Fitting a minibinder to a basic site on an HNH nuclease domain

A surface crowded with lysine, arginine and histidine is a tricky thing to complement. These side chains offer charges and hydrogen bonds, but their stems and rings also offer room for packing, and any polar group they meet must first shed water. That is the problem here, on an HNH nuclease domain-containing protein from a marine sediment metagenome. All structures and outcomes below are computed predictions, and no binding has been measured.

Target: MARKLKTIRKNCDKLYREIITVRDEGRCQWCQKNTGQAVHHIIPRSKSAVLFHDLLNLILLCTPCHFKYHKDEAAGIYWFETTFSARWEYLHYPICDEWGKKLPRRNIIKSSWKKSDYEEIELSLKEKLAELKG

Starting binder, 83 residues: MDKYPREILLEFIEFQKNNEYSEEQDSKLARLFQLLRDFAFEFDEDEIYEIFDEVVHMSPKEGFKYLREEGKVEKLERIVKEN

This is the structural model for those sequences.
């Protein structure tokens, strides 16, 4: 029996949280002092569904810094843009959408999301995690 | 327990109980829904994750209505009280 979409999405969440925790060495990337507790989306889903599972859109923060980013988004963006400038440029780098129109990556619209799209994301995340655990 | 996630959820519950939906709150609601979903793993409670995973796929208006009309605010209150 095929798995439900909600189950697949939850598994994707667990996978990217594990990947980002390993990548970011378990440490809050903003304060560099506290243990990382949450995986934060730089570009939220409401702004880009395409970037929701993109590992370069994800960053490990402690709870205080995660809250600070959400309370003062301008300060969070300034910190990220100045500290991770290459990743910020990647999020804004023009690529083609499904119809060949060039848009900043954060503005790309995917016209539909099927269960198979999330299954592909899940597989990609599993492969990435396997690479990290070597 | 870290007081930031619990405090944020309690503030949201009170906001939902005491306010009607307003379009000028859309940006705040969108950010808050995303924040609470991101915090859900810190609660170690599957129901909180499931509620906000559903909501982040809705417009802020639809999410606000869903939480109120589907009994989710009361469920969140119970979960917070029990933890």

The starting design has no reliable predicted placement on the target. Substitutions are always in the binder, and each variant is built from, and compared with, the best design so far.

L35D+V56I ranks far better, and both substitutions are kept. The binder now takes a defined position, with D35 on its second helix hydrogen bonding to target H70. On its third helix, I56 rests against target F52 and makes a backbone hydrogen bond to target R45. A carboxylate suits histidine and a larger aliphatic group suits phenylalanine, but the credit cannot be divided.

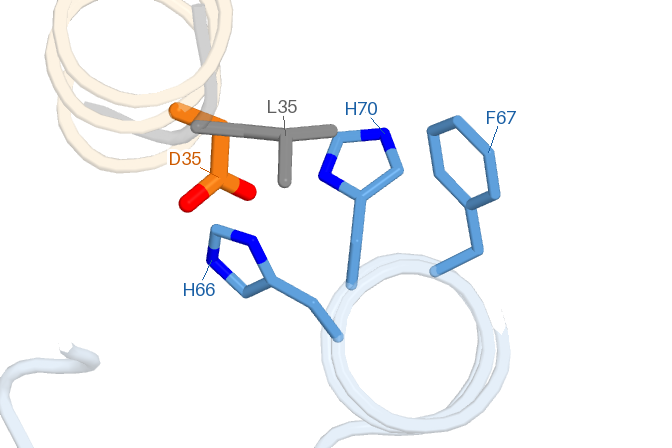
L35D beside target H66, F67 and H70, with the old side chain gray, the new one orange and target residues blue. The close-ups each come from a single predicted structure, whose polar contacts are dashed; the discussion ignores those that don't recur across predictions.

R31K+F41L ranks about the same and is set aside. In the second helix, R31 hydrogen bonds to the backbone of target H41 and I42 and pairs with target E73, whereas lysine hydrogen bonds to target H70. L41 still lies against target R17, as the phenylalanine does. The contacts don't explain why losing the arginine's network costs so little.

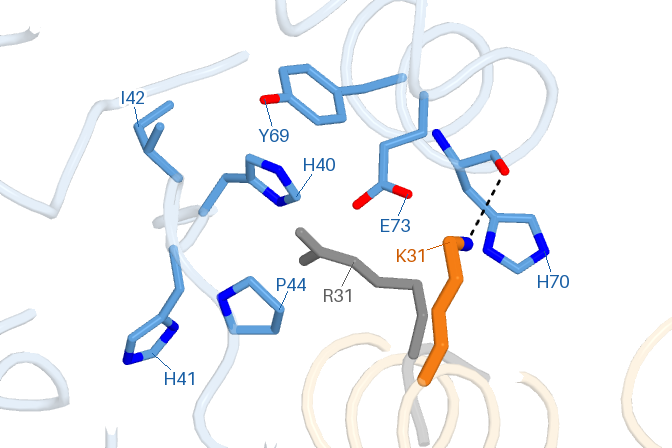
R31K with target H40, H41, I42, P44, Y69, H70 and E73.

With D38N+F39Y, also in the second helix, the design ranks worse. Neutral N38 gives up the salt bridge to target R17 for a hydrogen bond to the backbone of target V39. Y39 keeps the ring packing on target H66 and F67 and hydrogen bonds to H66, while binder E42 loses its own bond to that histidine. Either substitution could be responsible.

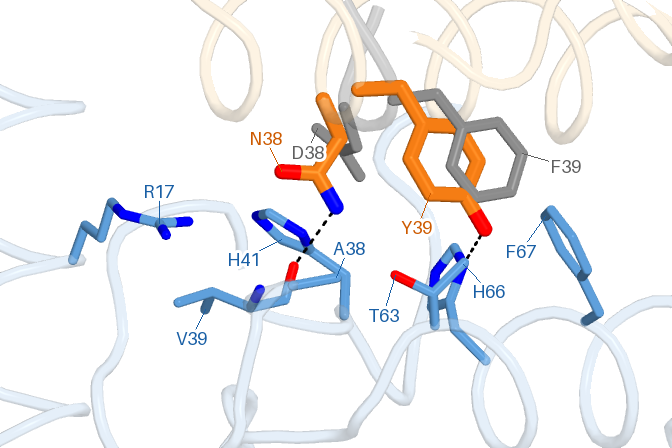
F39Y and D38N among target R17, A38, V39, H41, T63, H66 and F67.

L32T+D35S leaves the ranking essentially unchanged and is not kept. Binder position 32 only grazes target H70 either way, and S35 preserves the hydrogen bond to that histidine. This suggests that a small polar partner matters more at 35 than a negative charge.

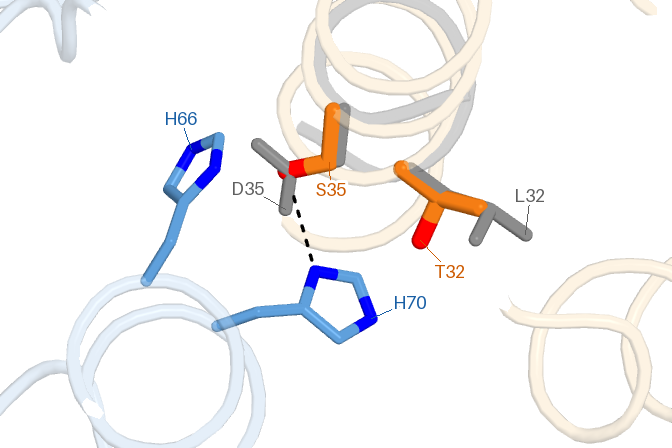
D35S and L32T near target H66 and H70.

A30L+H57E ranks far worse. On paper it looks attractive: L30 turns a glancing contact with target S46 into packing, and E57 forms salt bridges with target R9 and R45, against which the histidine packs. The leucine may be too bulky, or the glutamate may replace that packing poorly, but the contacts don't settle it.

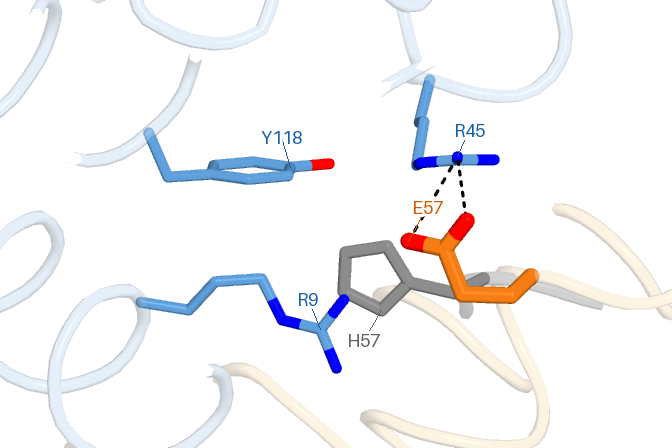
H57E with target R9, R45 and Y118.

H57R ranks better and is carried forward. R57, on the third helix, packs against target R9 and R45 despite their like charge and adds a hydrogen bond to target Y118. Arginines can stack their flat guanidinium groups, so packing and reach plausibly outweigh repulsion. Elsewhere, binder E11 gains a salt bridge to target K71.

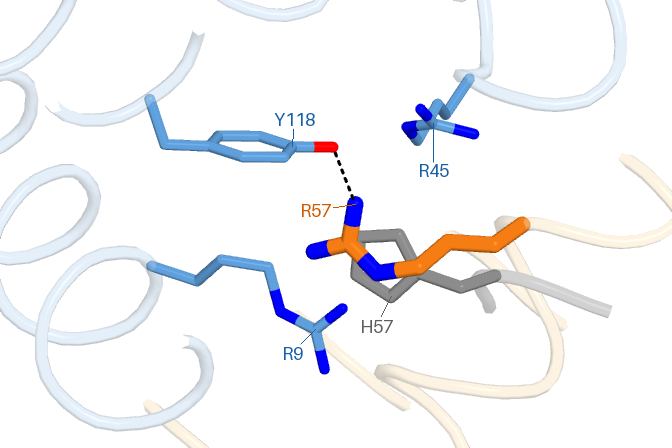
H57R with target R9, R45 and Y118.

The second-helix combination S27D+L32S+D38A also ranks better, becoming the best design so far. D27 converts a marginal contact with target K47 into a salt bridge, while S32 mostly withdraws from target H70. A38 gives up the aspartate's links to target R17 and H41, so those are evidently dispensable in this combination. Binder R31 gains packing on target Y69 and H70, and binder D35 a hydrogen bond to target H66. No single substitution can claim the gain.

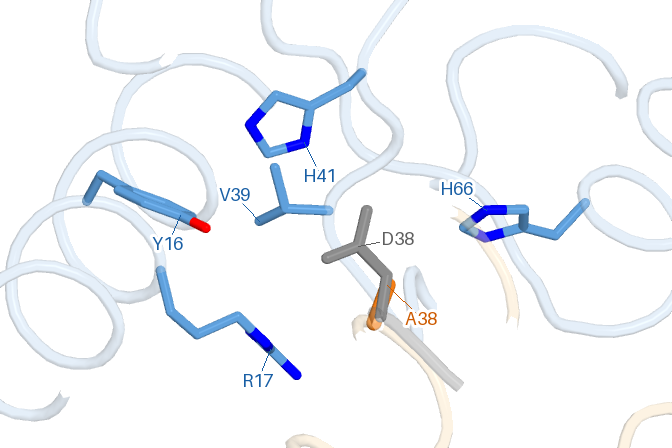
D38A with target Y16, R17, V39, H41 and H66.

Q34G+R57G ranks far worse, and the model can no longer place the binder with confidence. Gone are the second-helix glutamine, which hydrogen bonds to target H41 and the backbone of target R45, and the arginine's packing. Glycine also tends to destabilize helices, which may compound the loss.

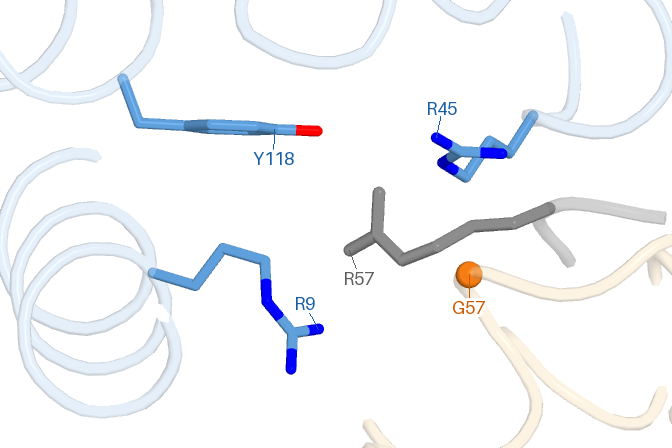
R57G with target R9, R45 and Y118.

Q34D ranks level with the best design so far, so glutamine stays. The shorter aspartate loses target H41 but still packs on target P44 and hydrogen bonds to the backbone of target R45. Those retained contacts may be the ones that matter.

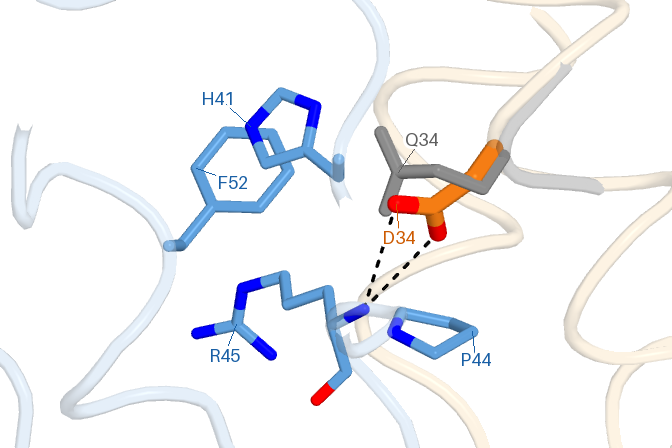
Q34D with target H41, P44, R45 and F52.

E7V ranks worse. Both side chains pack on target F67 from the first helix, so the local contact explains little. Farther away, binder R31 loses its packing on target Y69, H70 and E73. Valine, branched close to the backbone and a poorer helix former, may shift how the binder sits.

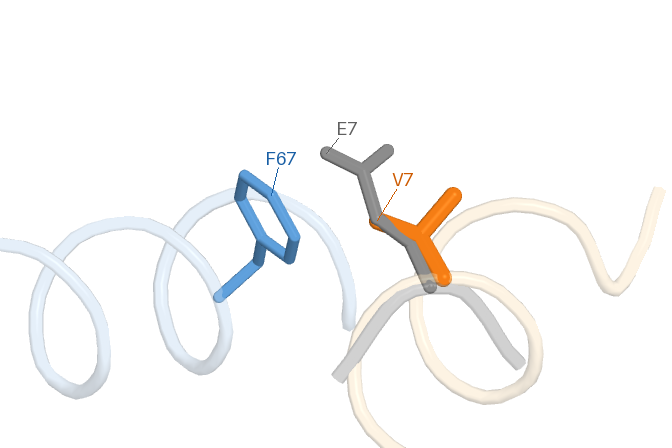
E7V beside target F67.

F43W makes no real difference to the ranking and is dropped. Either ring, on the second helix, lies against target Q37, and the larger one finds no new partner.

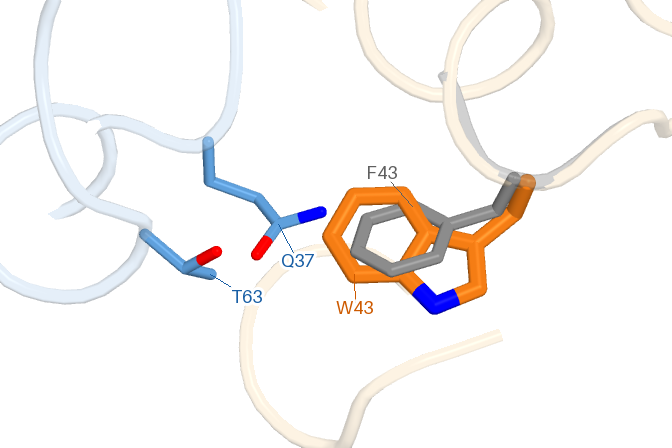
F43W near target Q37 and T63.

A30Y+Q34I+E54K ranks far worse, with no dependable placement. Tyrosine puts a large ring where alanine fits against target P44, and isoleucine cannot make the glutamine's side-chain hydrogen bonds. Binder E54 only brushes target K6, but lysine there adds positive charge near a basic surface. Any of these could contribute.

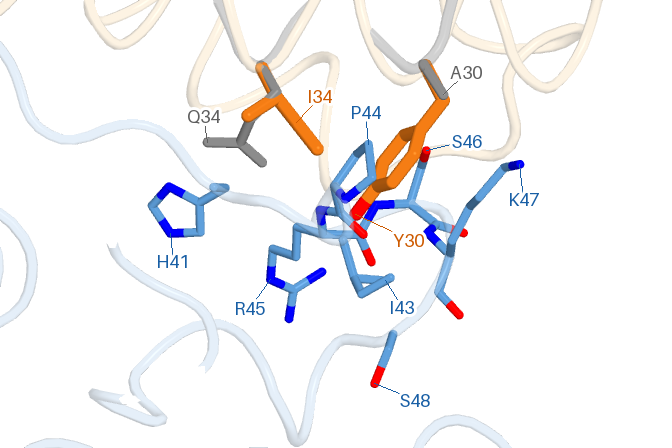
Q34I and A30Y, laid onto the earlier design's pose, with target H41, I43, P44, R45, S46, K47 and S48.

I8D+A30E+I56L likewise ranks far worse. D8 puts a charge against target F67 and loses the isoleucine's packing on target H70. E30 moves from target P44 to S46, while L56 keeps target F52. Charge on an aromatic patch is a likely cost. Every variant enlarging binder A30 has also fared badly, though always with other substitutions present.

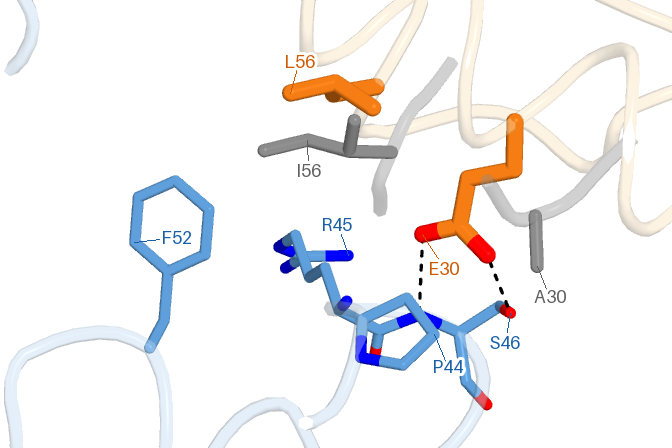
A30E and I56L with target P44, R45, S46 and F52.

For E7M+F43Q the ranking holds steady, and neither is adopted. M7 packs on target F67 as glutamate does, which fits the idea that this position wants a long, unbranched stem, charged or not. Q43 has no lasting contact with the target, so the ring's packing on target Q37 seems expendable.

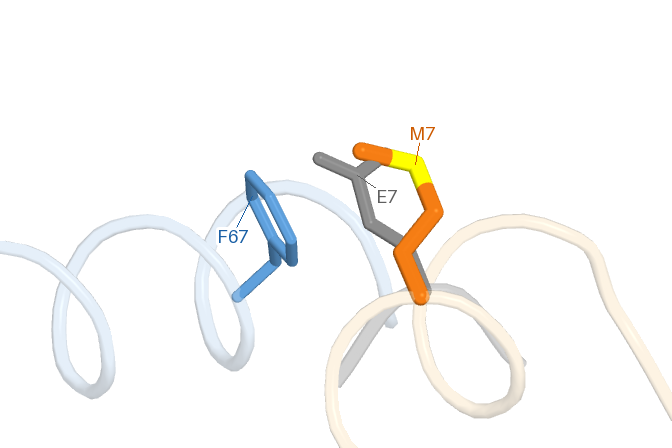
E7M beside target F67.

Y49E ranks far worse, and this single substitution leaves the binder without a convincing position. From the third helix, the tyrosine packs on target K10 and hydrogen bonds to target D13. Glutamate removes the ring and would bring a negative charge near that aspartate, which probably outweighs any attraction to the lysine.

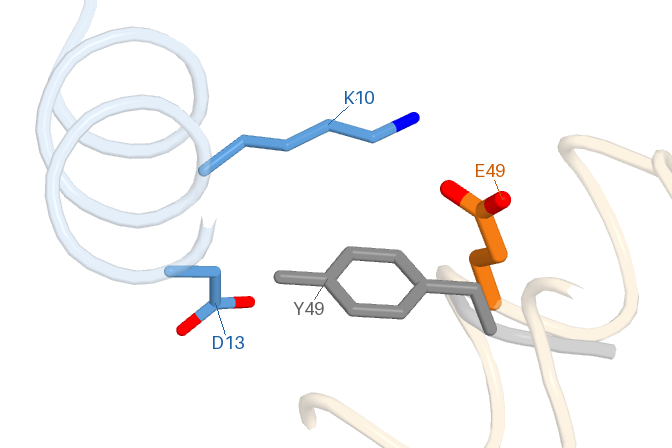
Y49E, laid onto the earlier design's pose, with target K10 and D13.

R57W ranks worse. Tryptophan still packs on target R9 and R45 and reaches target F52, but the hydrogen bond to target Y118 disappears. Binder E7, I8 and A30 lose packing too, suggesting that the bulky ring nudges the whole binder. Removing the like charge brings no net benefit.

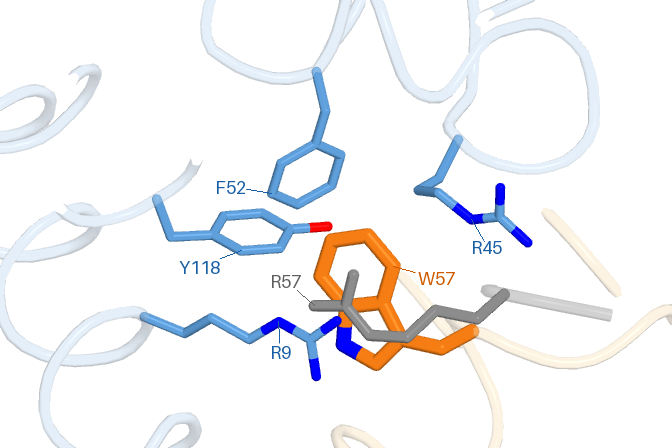
R57W with target R9, R45, F52 and Y118.

Y4F+F39V ranks worse as well. In the first helix, Y4 lies on target T63, P64 and F67, whereas F4 makes no stable contact, although only a hydroxyl is missing. V39 trades the ring's packing on target T63 and H66 for F67. Thinner coverage of this patch is a plausible cause, with the blame unassigned.

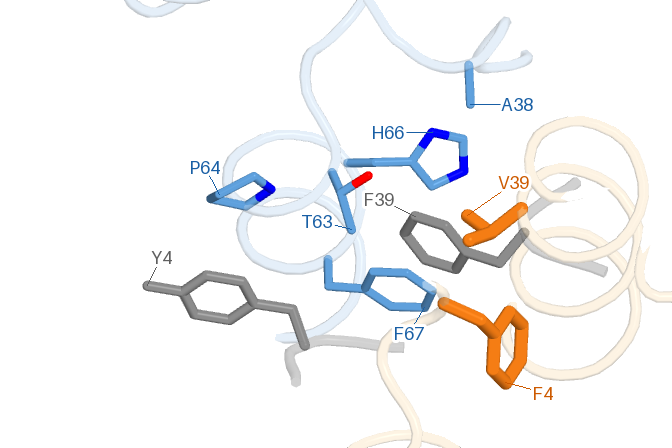
F39V and Y4F with target A38, T63, P64, H66 and F67.

D53E ranks no differently to speak of, and aspartate stays. On the third helix, D53 scarcely reaches target R9, and the longer glutamate ends up near the like-charged target D13, with no useful contact gained.

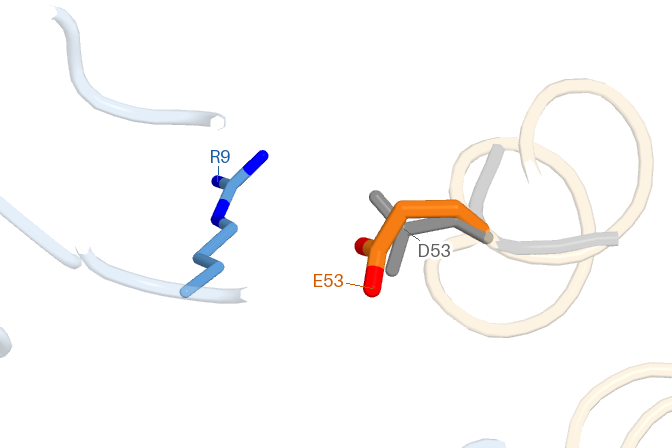
D53E near target R9.

The best design overall carries S27D+L32S+L35D+D38A+V56I+H57R. It ranks far better than the start and has a confidently predicted interface.

Final binder: MDKYPREILLEFIEFQKNNEYSEEQDDKLARSFQDLRAFAFEFDEDEIYEIFDEVIRMSPKEGFKYLREEGKVEKLERIVKEN

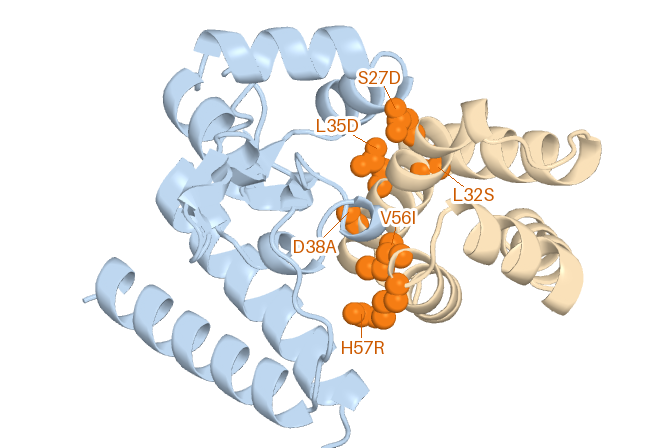
The whole final complex, with the target pale blue, the binder pale orange and side chains that differ from the start as orange spheres.

The predictions favor a binder that combines packing with well-placed polar groups. The clearest single-substitution evidence supports tyrosine at binder 49, spanning target K10 and D13, arginine at 57, lying against target R9 and R45 and reaching Y118, and a long, unbranched side chain at 7, on target F67.

Combined substitutions and modelled contacts point to a small polar residue at binder 35 for target H70, a hydrogen-bonding one at 34 for the backbone of target R45, and a small one at 30 against target P44. They also favor isoleucine at 56 on target F52, and Y4, I8 and F39 over the target patch from T63 to H70. Binder R31 is richly connected, though a lysine variant holds its rank, and positions 43 and 53 look tolerant.

Acidic residues such as binder E11 and D27 pair with target lysines in the model, but the predictions give no support to adding acids wherever a basic residue is near. They argue against glutamate at binder 49, valine at 7 and tryptophan at 57, and more tentatively against bulk at 30, charge at 8 and glycines at 34 and 57.